# Mutating a minibinder against an ABM domain protein

The target, an ABM domain-containing protein from Gammaproteobacteria: MSTQANKPLTIVATIKAKPEHVEQVKTELLKLTAASQDDQGCIQYDLHQENANSNGFVVYEIWENNECLQQHVQSPHFQNYVQVTDGMVDEFVVTEMTVIS

The starting design, a 92-residue minibinder: GLIVTVDVTITTEEKELLDVEIRVRNTKTGRTETRTLTVDVDNELTFSVDFNIDNLILDDERKDGFYMFLIRVTATDKDGNTDTFLTPLLLR

The target's site had two parts. A helical stretch offered hydrophobic Leu69, Val73, Phe78 and Val82 among several glutamines, with Asp86 in the following loop. A strand contributed Phe92, Val93, Val94 and Glu96.

The binder laid its sixth strand, including Leu86, Thr87, Pro88 and Leu90, along the helical stretch, supported by Met68 and Leu70 from its fifth. Its loop residues Thr27, Lys28, Phe66 and Arg92 reached the target's strand.

Every structure here is a model, and every verdict on binding is a prediction drawn from it, not a measurement.

## Pro88→Ala and Leu90→Glu

Computed binding went down sharply with Pro88→Ala and Leu90→Glu. The proline had rested against target Val73 and Phe78, and the leucine against target Leu69, Gln70 and Val73. The mutant could not be placed reliably. A charge probably suits this greasy patch poorly, though either mutation could be responsible.

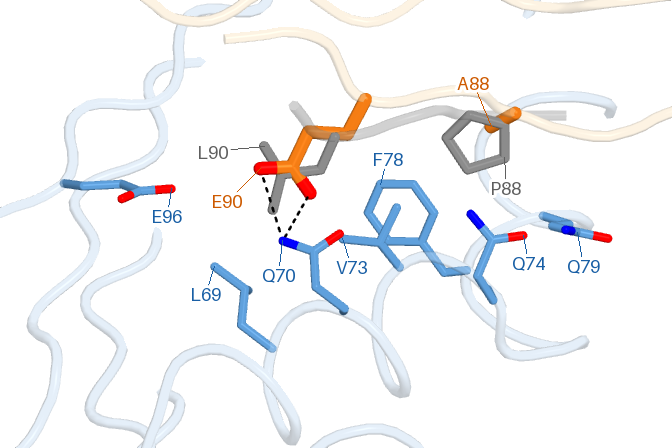
Leu90→Glu and Pro88→Ala, with old side chains in gray, new ones in orange, and target residues including Leu69, Val73 and Phe78 in blue. In every panel, a dashed line is a polar contact in that particular model; the text follows the consensus of the predictions, so the two can differ.

## Lys28→Arg and Pro88→Ile

Pairing Lys28→Arg with Pro88→Ile was predicted to be damaging. The lysine had touched target Val93 and the proline the helical patch, but the mutant's position was uncertain. Arginine keeps the charge, so losing the rigid proline ring is the likelier, though unproven, cause.

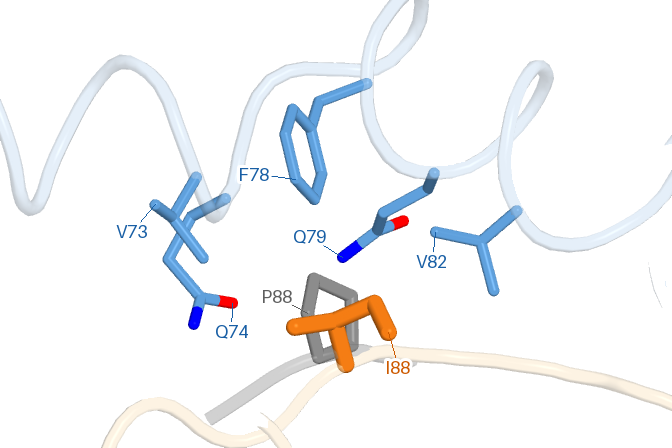
Pro88→Ile beside target Val73, Gln74 and Phe78.

## Lys28→Ile and Thr87→Gln

The mutant carrying Lys28→Ile and Thr87→Gln was far less likely to bind, by the model. Before, the lysine lay against target Val93 and the threonine hydrogen-bonded to target Gln79. No dependable complex emerged afterward to show which mutation mattered.

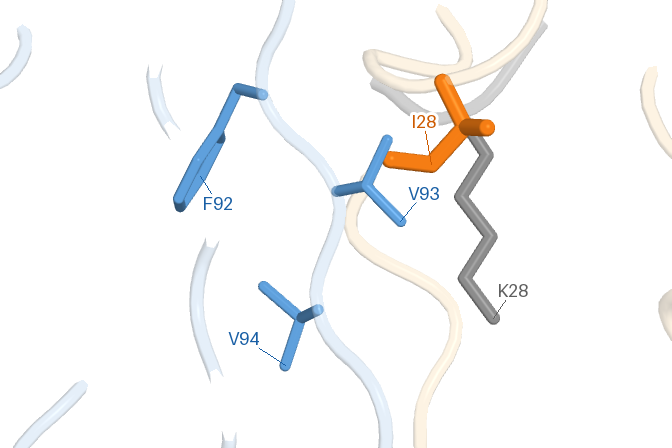
Lys28→Ile, overlaid on the earlier design's pose, near target Phe92, Val93 and Val94.

## Leu86→Val

Predicted affinity increased greatly with Leu86→Val. Valine kept the leucine's contacts with target Val82 and Asp86 and its backbone hydrogen bond to target Gln83, while no longer pressing against that glutamine. New hydrogen bonds joined the backbone of binder Thr84 to target Gln83, and binder Arg92 to target Asn66.

Valine is shorter and favors strand geometry, so it may have let the sixth strand settle more snugly. This mutant became the best design so far.

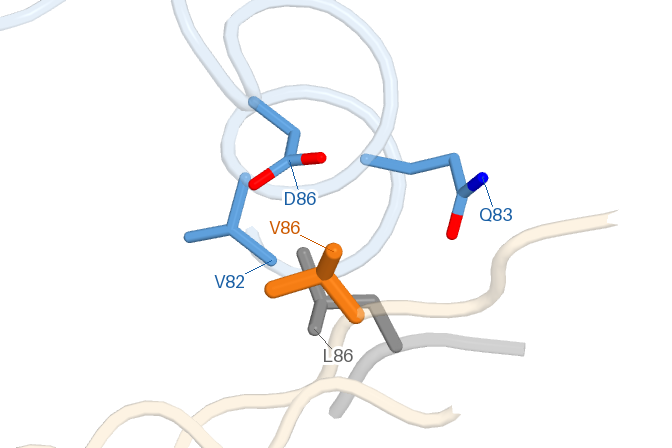
Leu86→Val with target Val82, Gln83 and Asp86.

## Lys28→Asp and Leu90→Lys

Adding Lys28→Asp and Leu90→Lys was expected to give a much weaker binder. The old lysine only grazed the target's strand, whereas the leucine sat against target Leu69 and Val73. The model found no convincing arrangement, perhaps because a charge had replaced a hydrophobic contact.

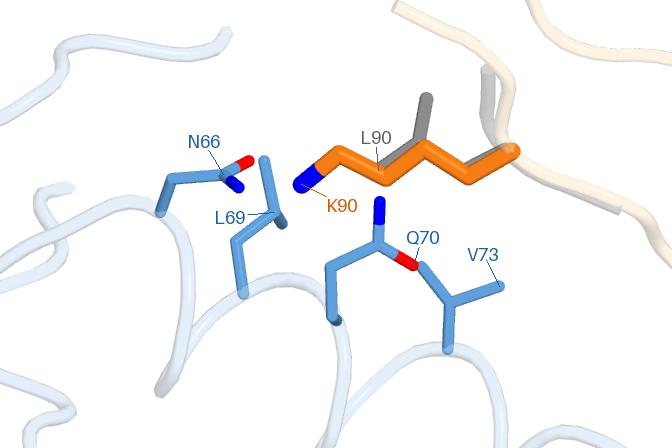
Leu90→Lys, superimposed on the earlier pose, with target Leu69, Gln70 and Val73.

## Thr27→Ala, Phe66→Tyr and Pro88→Ala

Together, Thr27→Ala, Phe66→Tyr and Pro88→Ala were predicted to be severely damaging. Binder Ala27 still hydrogen-bonded to target Phe92, now through its backbone. The tyrosine gained hydrogen bonds to target Asn66 and Glu96 but left target Leu69. Binder Ala88 kept target Phe78 while losing the proline's contacts with target Val73, Gln79 and Val82. The new polar bonds apparently could not repay the lost packing.

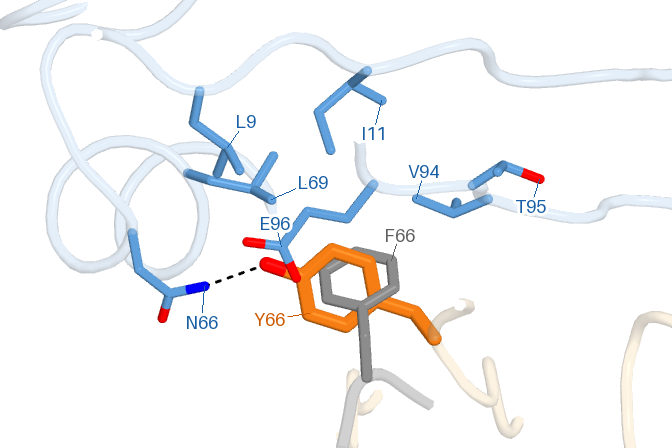
Phe66→Tyr among target Asn66, Leu69, Val94 and Glu96.

## Thr27→Tyr

On its own, Thr27→Tyr sent computed binding steeply down. The threonine had nestled against target Phe92 and hydrogen-bonded to its backbone, and the mutant had no trustworthy placement. A large ring probably does not fit so close to the target's strand.

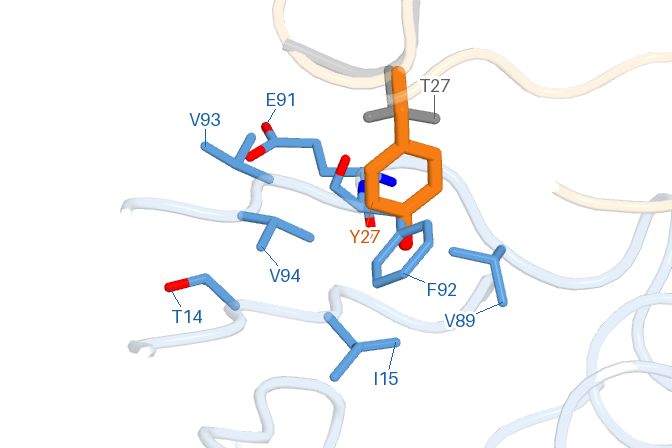
Thr27→Tyr, laid over the earlier pose, near target Glu91, Phe92 and Val93.

## Arg25→Tyr and Arg72→Asn

Predicted affinity decreased with Arg25→Tyr and Arg72→Asn. On the binder's second strand, Arg25 had only brushed target Asp90, and tyrosine added a hydrogen bond to the backbone of target Phe92. On its fifth, the salt bridge from Arg72 to target Asp86 became a hydrogen bond from neutral asparagine. Losing the charge pair may have outweighed the gains.

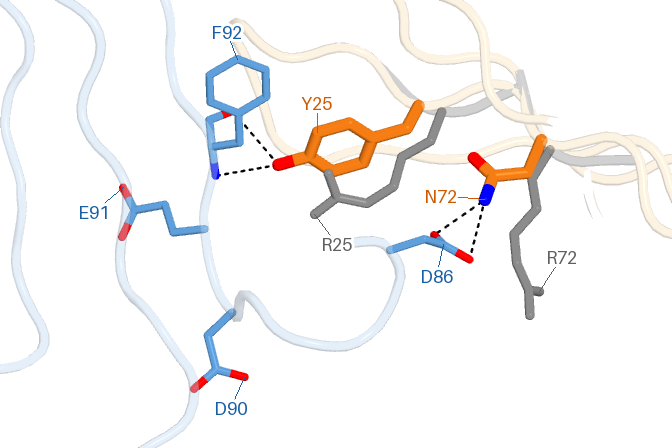
Arg25→Tyr and Arg72→Asn with target Asp86, Asp90 and Phe92.

## Arg92→His

Arg92→His, at the binder's C-terminus, made binding less likely in the model. Arginine had formed a salt bridge with target Glu96 and both touched and hydrogen-bonded to target Asn66. Histidine managed only a hydrogen bond to that glutamate, plausibly because it is shorter and mostly uncharged.

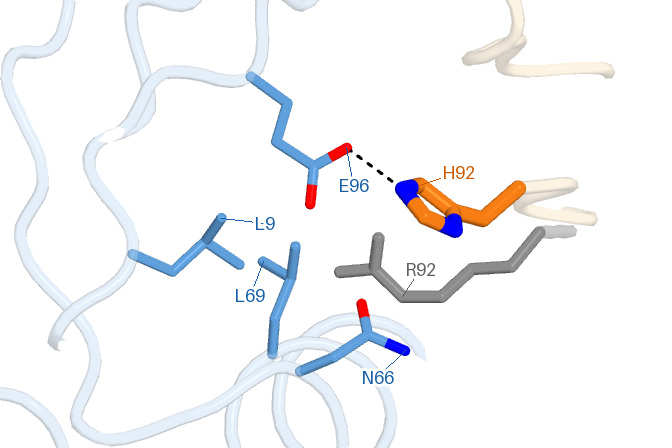
Arg92→His near target Asn66 and Glu96.

## Thr87→Ser

Thr87→Ser was predicted to be tolerated, leaving binding about the same. Serine preserved the hydrogen bond to target Gln79, which suggests that threonine's extra methyl group added little. The best design so far kept its threonine.

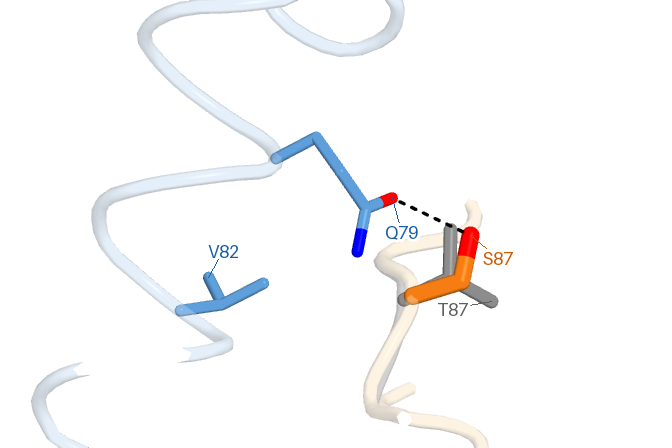
Thr87→Ser with target Gln79 and Val82.

## Thr27→Trp, Val86→Lys and Leu90→Tyr

A far weaker binder was expected from Thr27→Trp, Val86→Lys and Leu90→Tyr. The old residues had met target Phe92, Val82 and Val73, respectively, and the mutant found no reliable seat. Every replacement was larger, so crowding is a reasonable guess, though the blame cannot be divided.

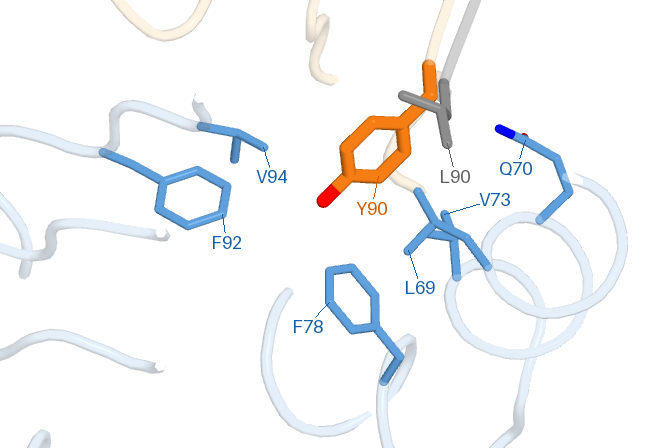
Leu90→Tyr with target Leu69, Gln70, Val73 and Phe78.

## Leu90→Gly

Computed binding fell a long way with Leu90→Gly. Glycine has no side chain to cover target Leu69 and Val73 as leucine did, and the modeled complex became uncertain. Since no charge or bulk was added, the leucine itself seems important, for packing or for steadying the strand.

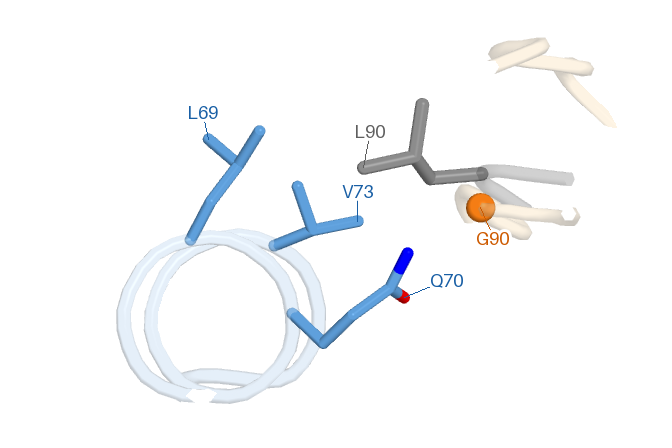
Leu90→Gly beside target Leu69, Gln70 and Val73.

## Val86→Tyr

Val86→Tyr was predicted to be highly damaging. Tyrosine still touched target Val82 and Asp86, and even hydrogen-bonded to the latter. Elsewhere, however, binder Met68 traded target Val73 for target Phe92, and binder Leu90 lost its backbone hydrogen bond to target Gln70. The ring may have made room for itself by shifting the rest of the interface.

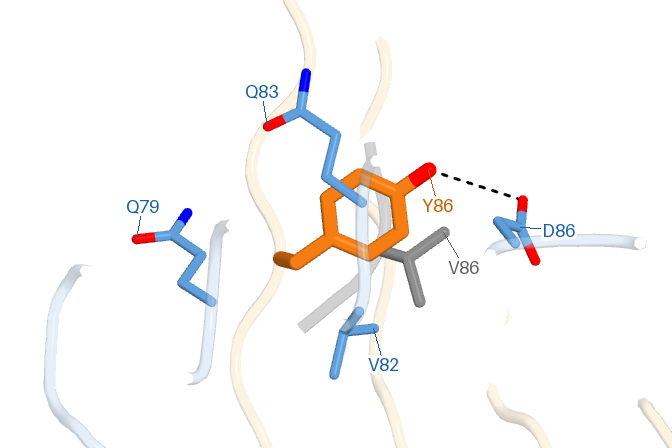
Val86→Tyr with target Gln79, Val82, Gln83 and Asp86.

## Lys28→Ala and Phe66→Leu

Computed binding went up with Lys28→Ala and Phe66→Leu. Alanine, like the lysine, only skimmed the target's strand, while leucine kept target Val94 and Glu96 and let go of target Leu69. Meanwhile, binder Arg25, Thr27 and Arg62 gained hydrogen bonds to the backbone of target Asp90, Phe92 and Val94, respectively.

Smaller side chains may have let the loops approach that strand, though neither mutation can be credited alone. Both joined Val86 in the best design so far.

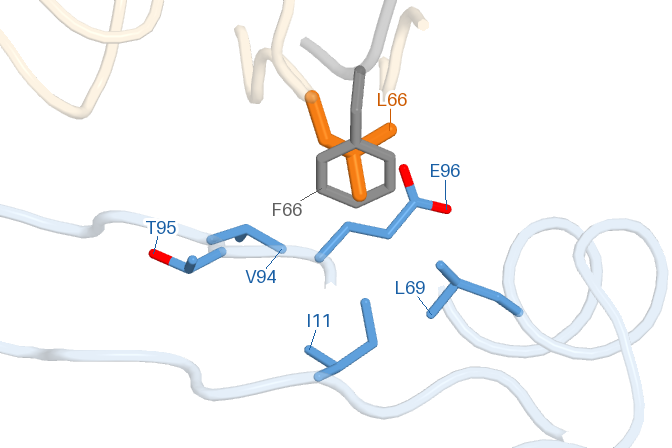
Phe66→Leu near target Leu69, Val94 and Glu96.

## Thr84→Ile and Thr87→Ser

Thr84→Ile with Thr87→Ser left predicted affinity essentially unchanged. Binder position 84 bonded to target Gln83 through its backbone, which isoleucine did too, and serine again supplied a hydroxyl for target Gln79. Neither mutation was carried forward.

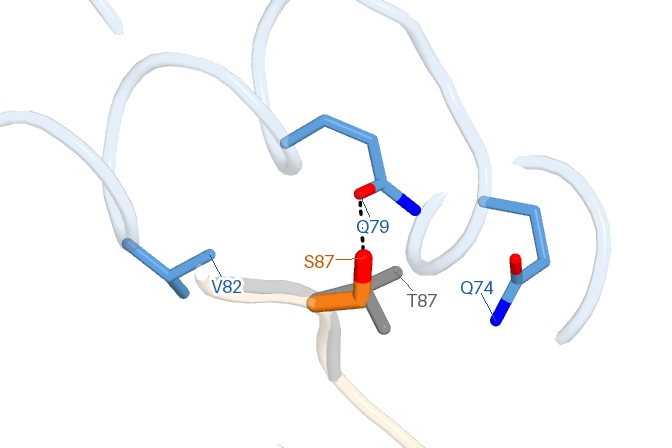
Thr87→Ser beside target Gln74, Gln79 and Val82.

## Arg62→Glu, Leu66→Phe and Phe85→Arg

By the model, Arg62→Glu, Leu66→Phe and Phe85→Arg made binding much less likely. In its loop, binder Glu62 lost the arginine's hydrogen bond to the backbone of target Val94. The restored phenylalanine regained target Leu69, and binder position 85 remained marginal. Hydrogen bonds from binder Arg25 and Thr87 also vanished, so a thinner polar network may explain the drop.

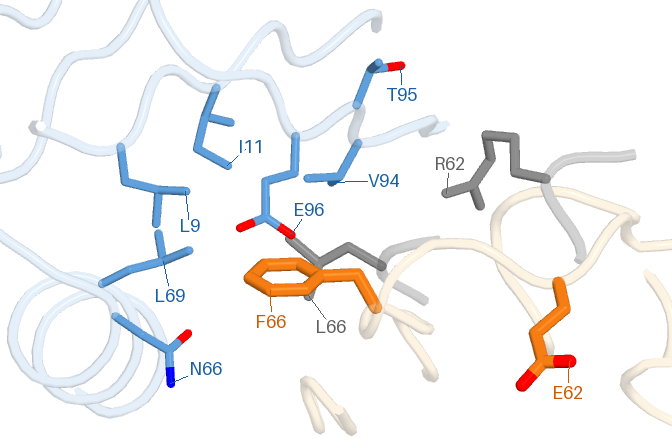
Leu66→Phe and Arg62→Glu with target Leu69, Val94 and Glu96.

## Asn26→Arg, Asp40→Thr and Tyr67→Lys

The combination of Asn26→Arg, Asp40→Thr and Tyr67→Lys was predicted to be advantageous. These positions, on the binder's second, third and fifth strands, made no lasting contact with the target before or after. Binder Ala28 gained a backbone-to-backbone hydrogen bond with target Phe92, but binder Arg62 lost its bond to target Val94, and binder Pro88 and Leu90 shed some packing. The contacts do not clearly explain the gain. All three mutations were kept.

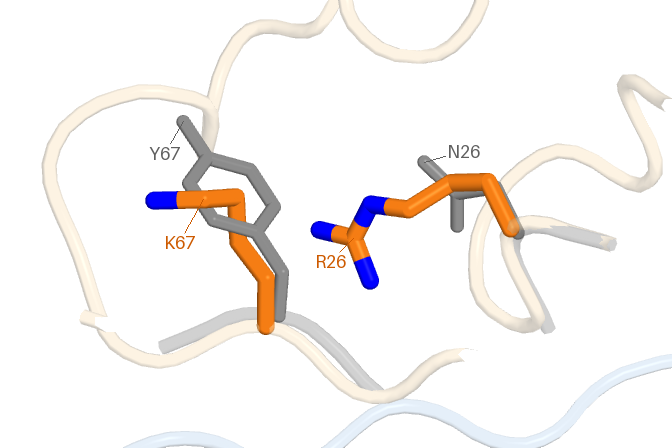
Asn26→Arg and Tyr67→Lys, with no target residue near enough to draw.

## Ala28→Gly and Met68→Ala

Predicted affinity decreased steeply with Ala28→Gly and Met68→Ala. Methionine had spanned target Val73, Phe78, Phe92 and Val94, of which alanine reached only Phe92. Binder positions 27 and 28 also lost their backbone pairing with that residue. A hollow in the interface, a floppier loop, or both could be responsible.

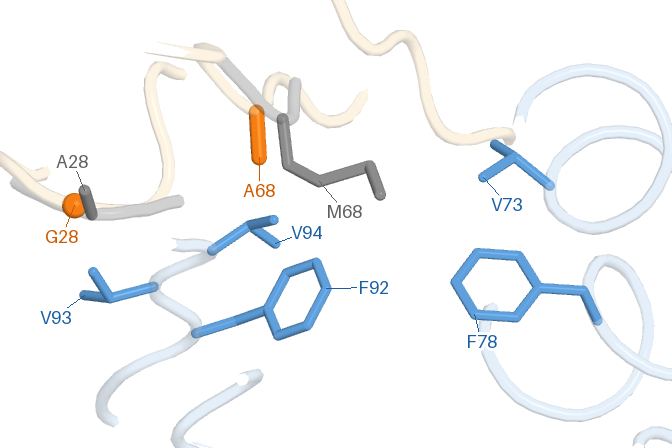
Met68→Ala and Ala28→Gly with target Val73, Phe78, Phe92 and Val94.

## What this target wants from a binder

The best design overall combined Asn26→Arg, Lys28→Ala, Asp40→Thr, Phe66→Leu, Tyr67→Lys and Leu86→Val. Its interface was modeled confidently, and it was expected to be a much stronger binder than the start.

Its sequence: GLIVTVDVTITTEEKELLDVEIRVRRTATGRTETRTLTVTVDNELTFSVDFNIDNLILDDERKDGLKMFLIRVTATDKDGNTDTFVTPLLLR

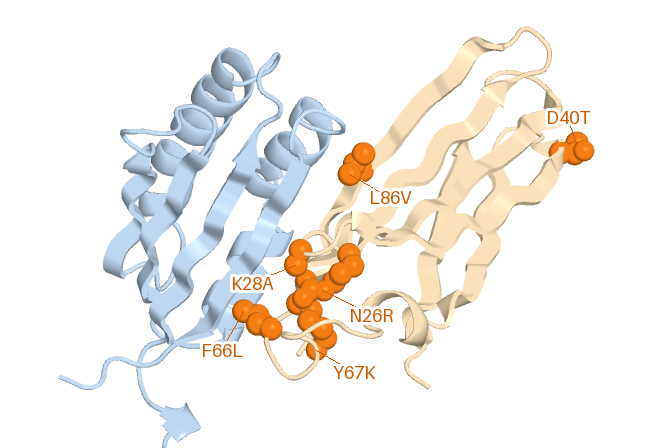
The final complex, with the target in pale blue, the binder in pale orange and side chains that differ from the start as orange spheres.

The predictions favor a close-fitting hydrophobic center over target Leu69, Val73, Phe78 and Val82. On the binder, that means leucine at 90 and a compact valine at 86. Its Pro88 and Met68 also look worth keeping, although neither was mutated alone.

Along the target's strand, they favor a binder loop that hydrogen-bonds to the backbone of target Phe92, with threonine at binder position 27. Alanine at 28 and leucine at 66 were favored as a pair. Around the rim, the preferred designs set binder Arg92 against target Glu96 and binder Arg72 against target Asp86, with threonine or serine at 87 for target Gln79.

The models argue against bulky rings at binder positions 27 and 86, against stripping the side chain at 90, and probably against charging it. They also caution against judging a mutation by its own new hydrogen bonds: several mutants gained some, lost contacts elsewhere and were predicted to bind more weakly.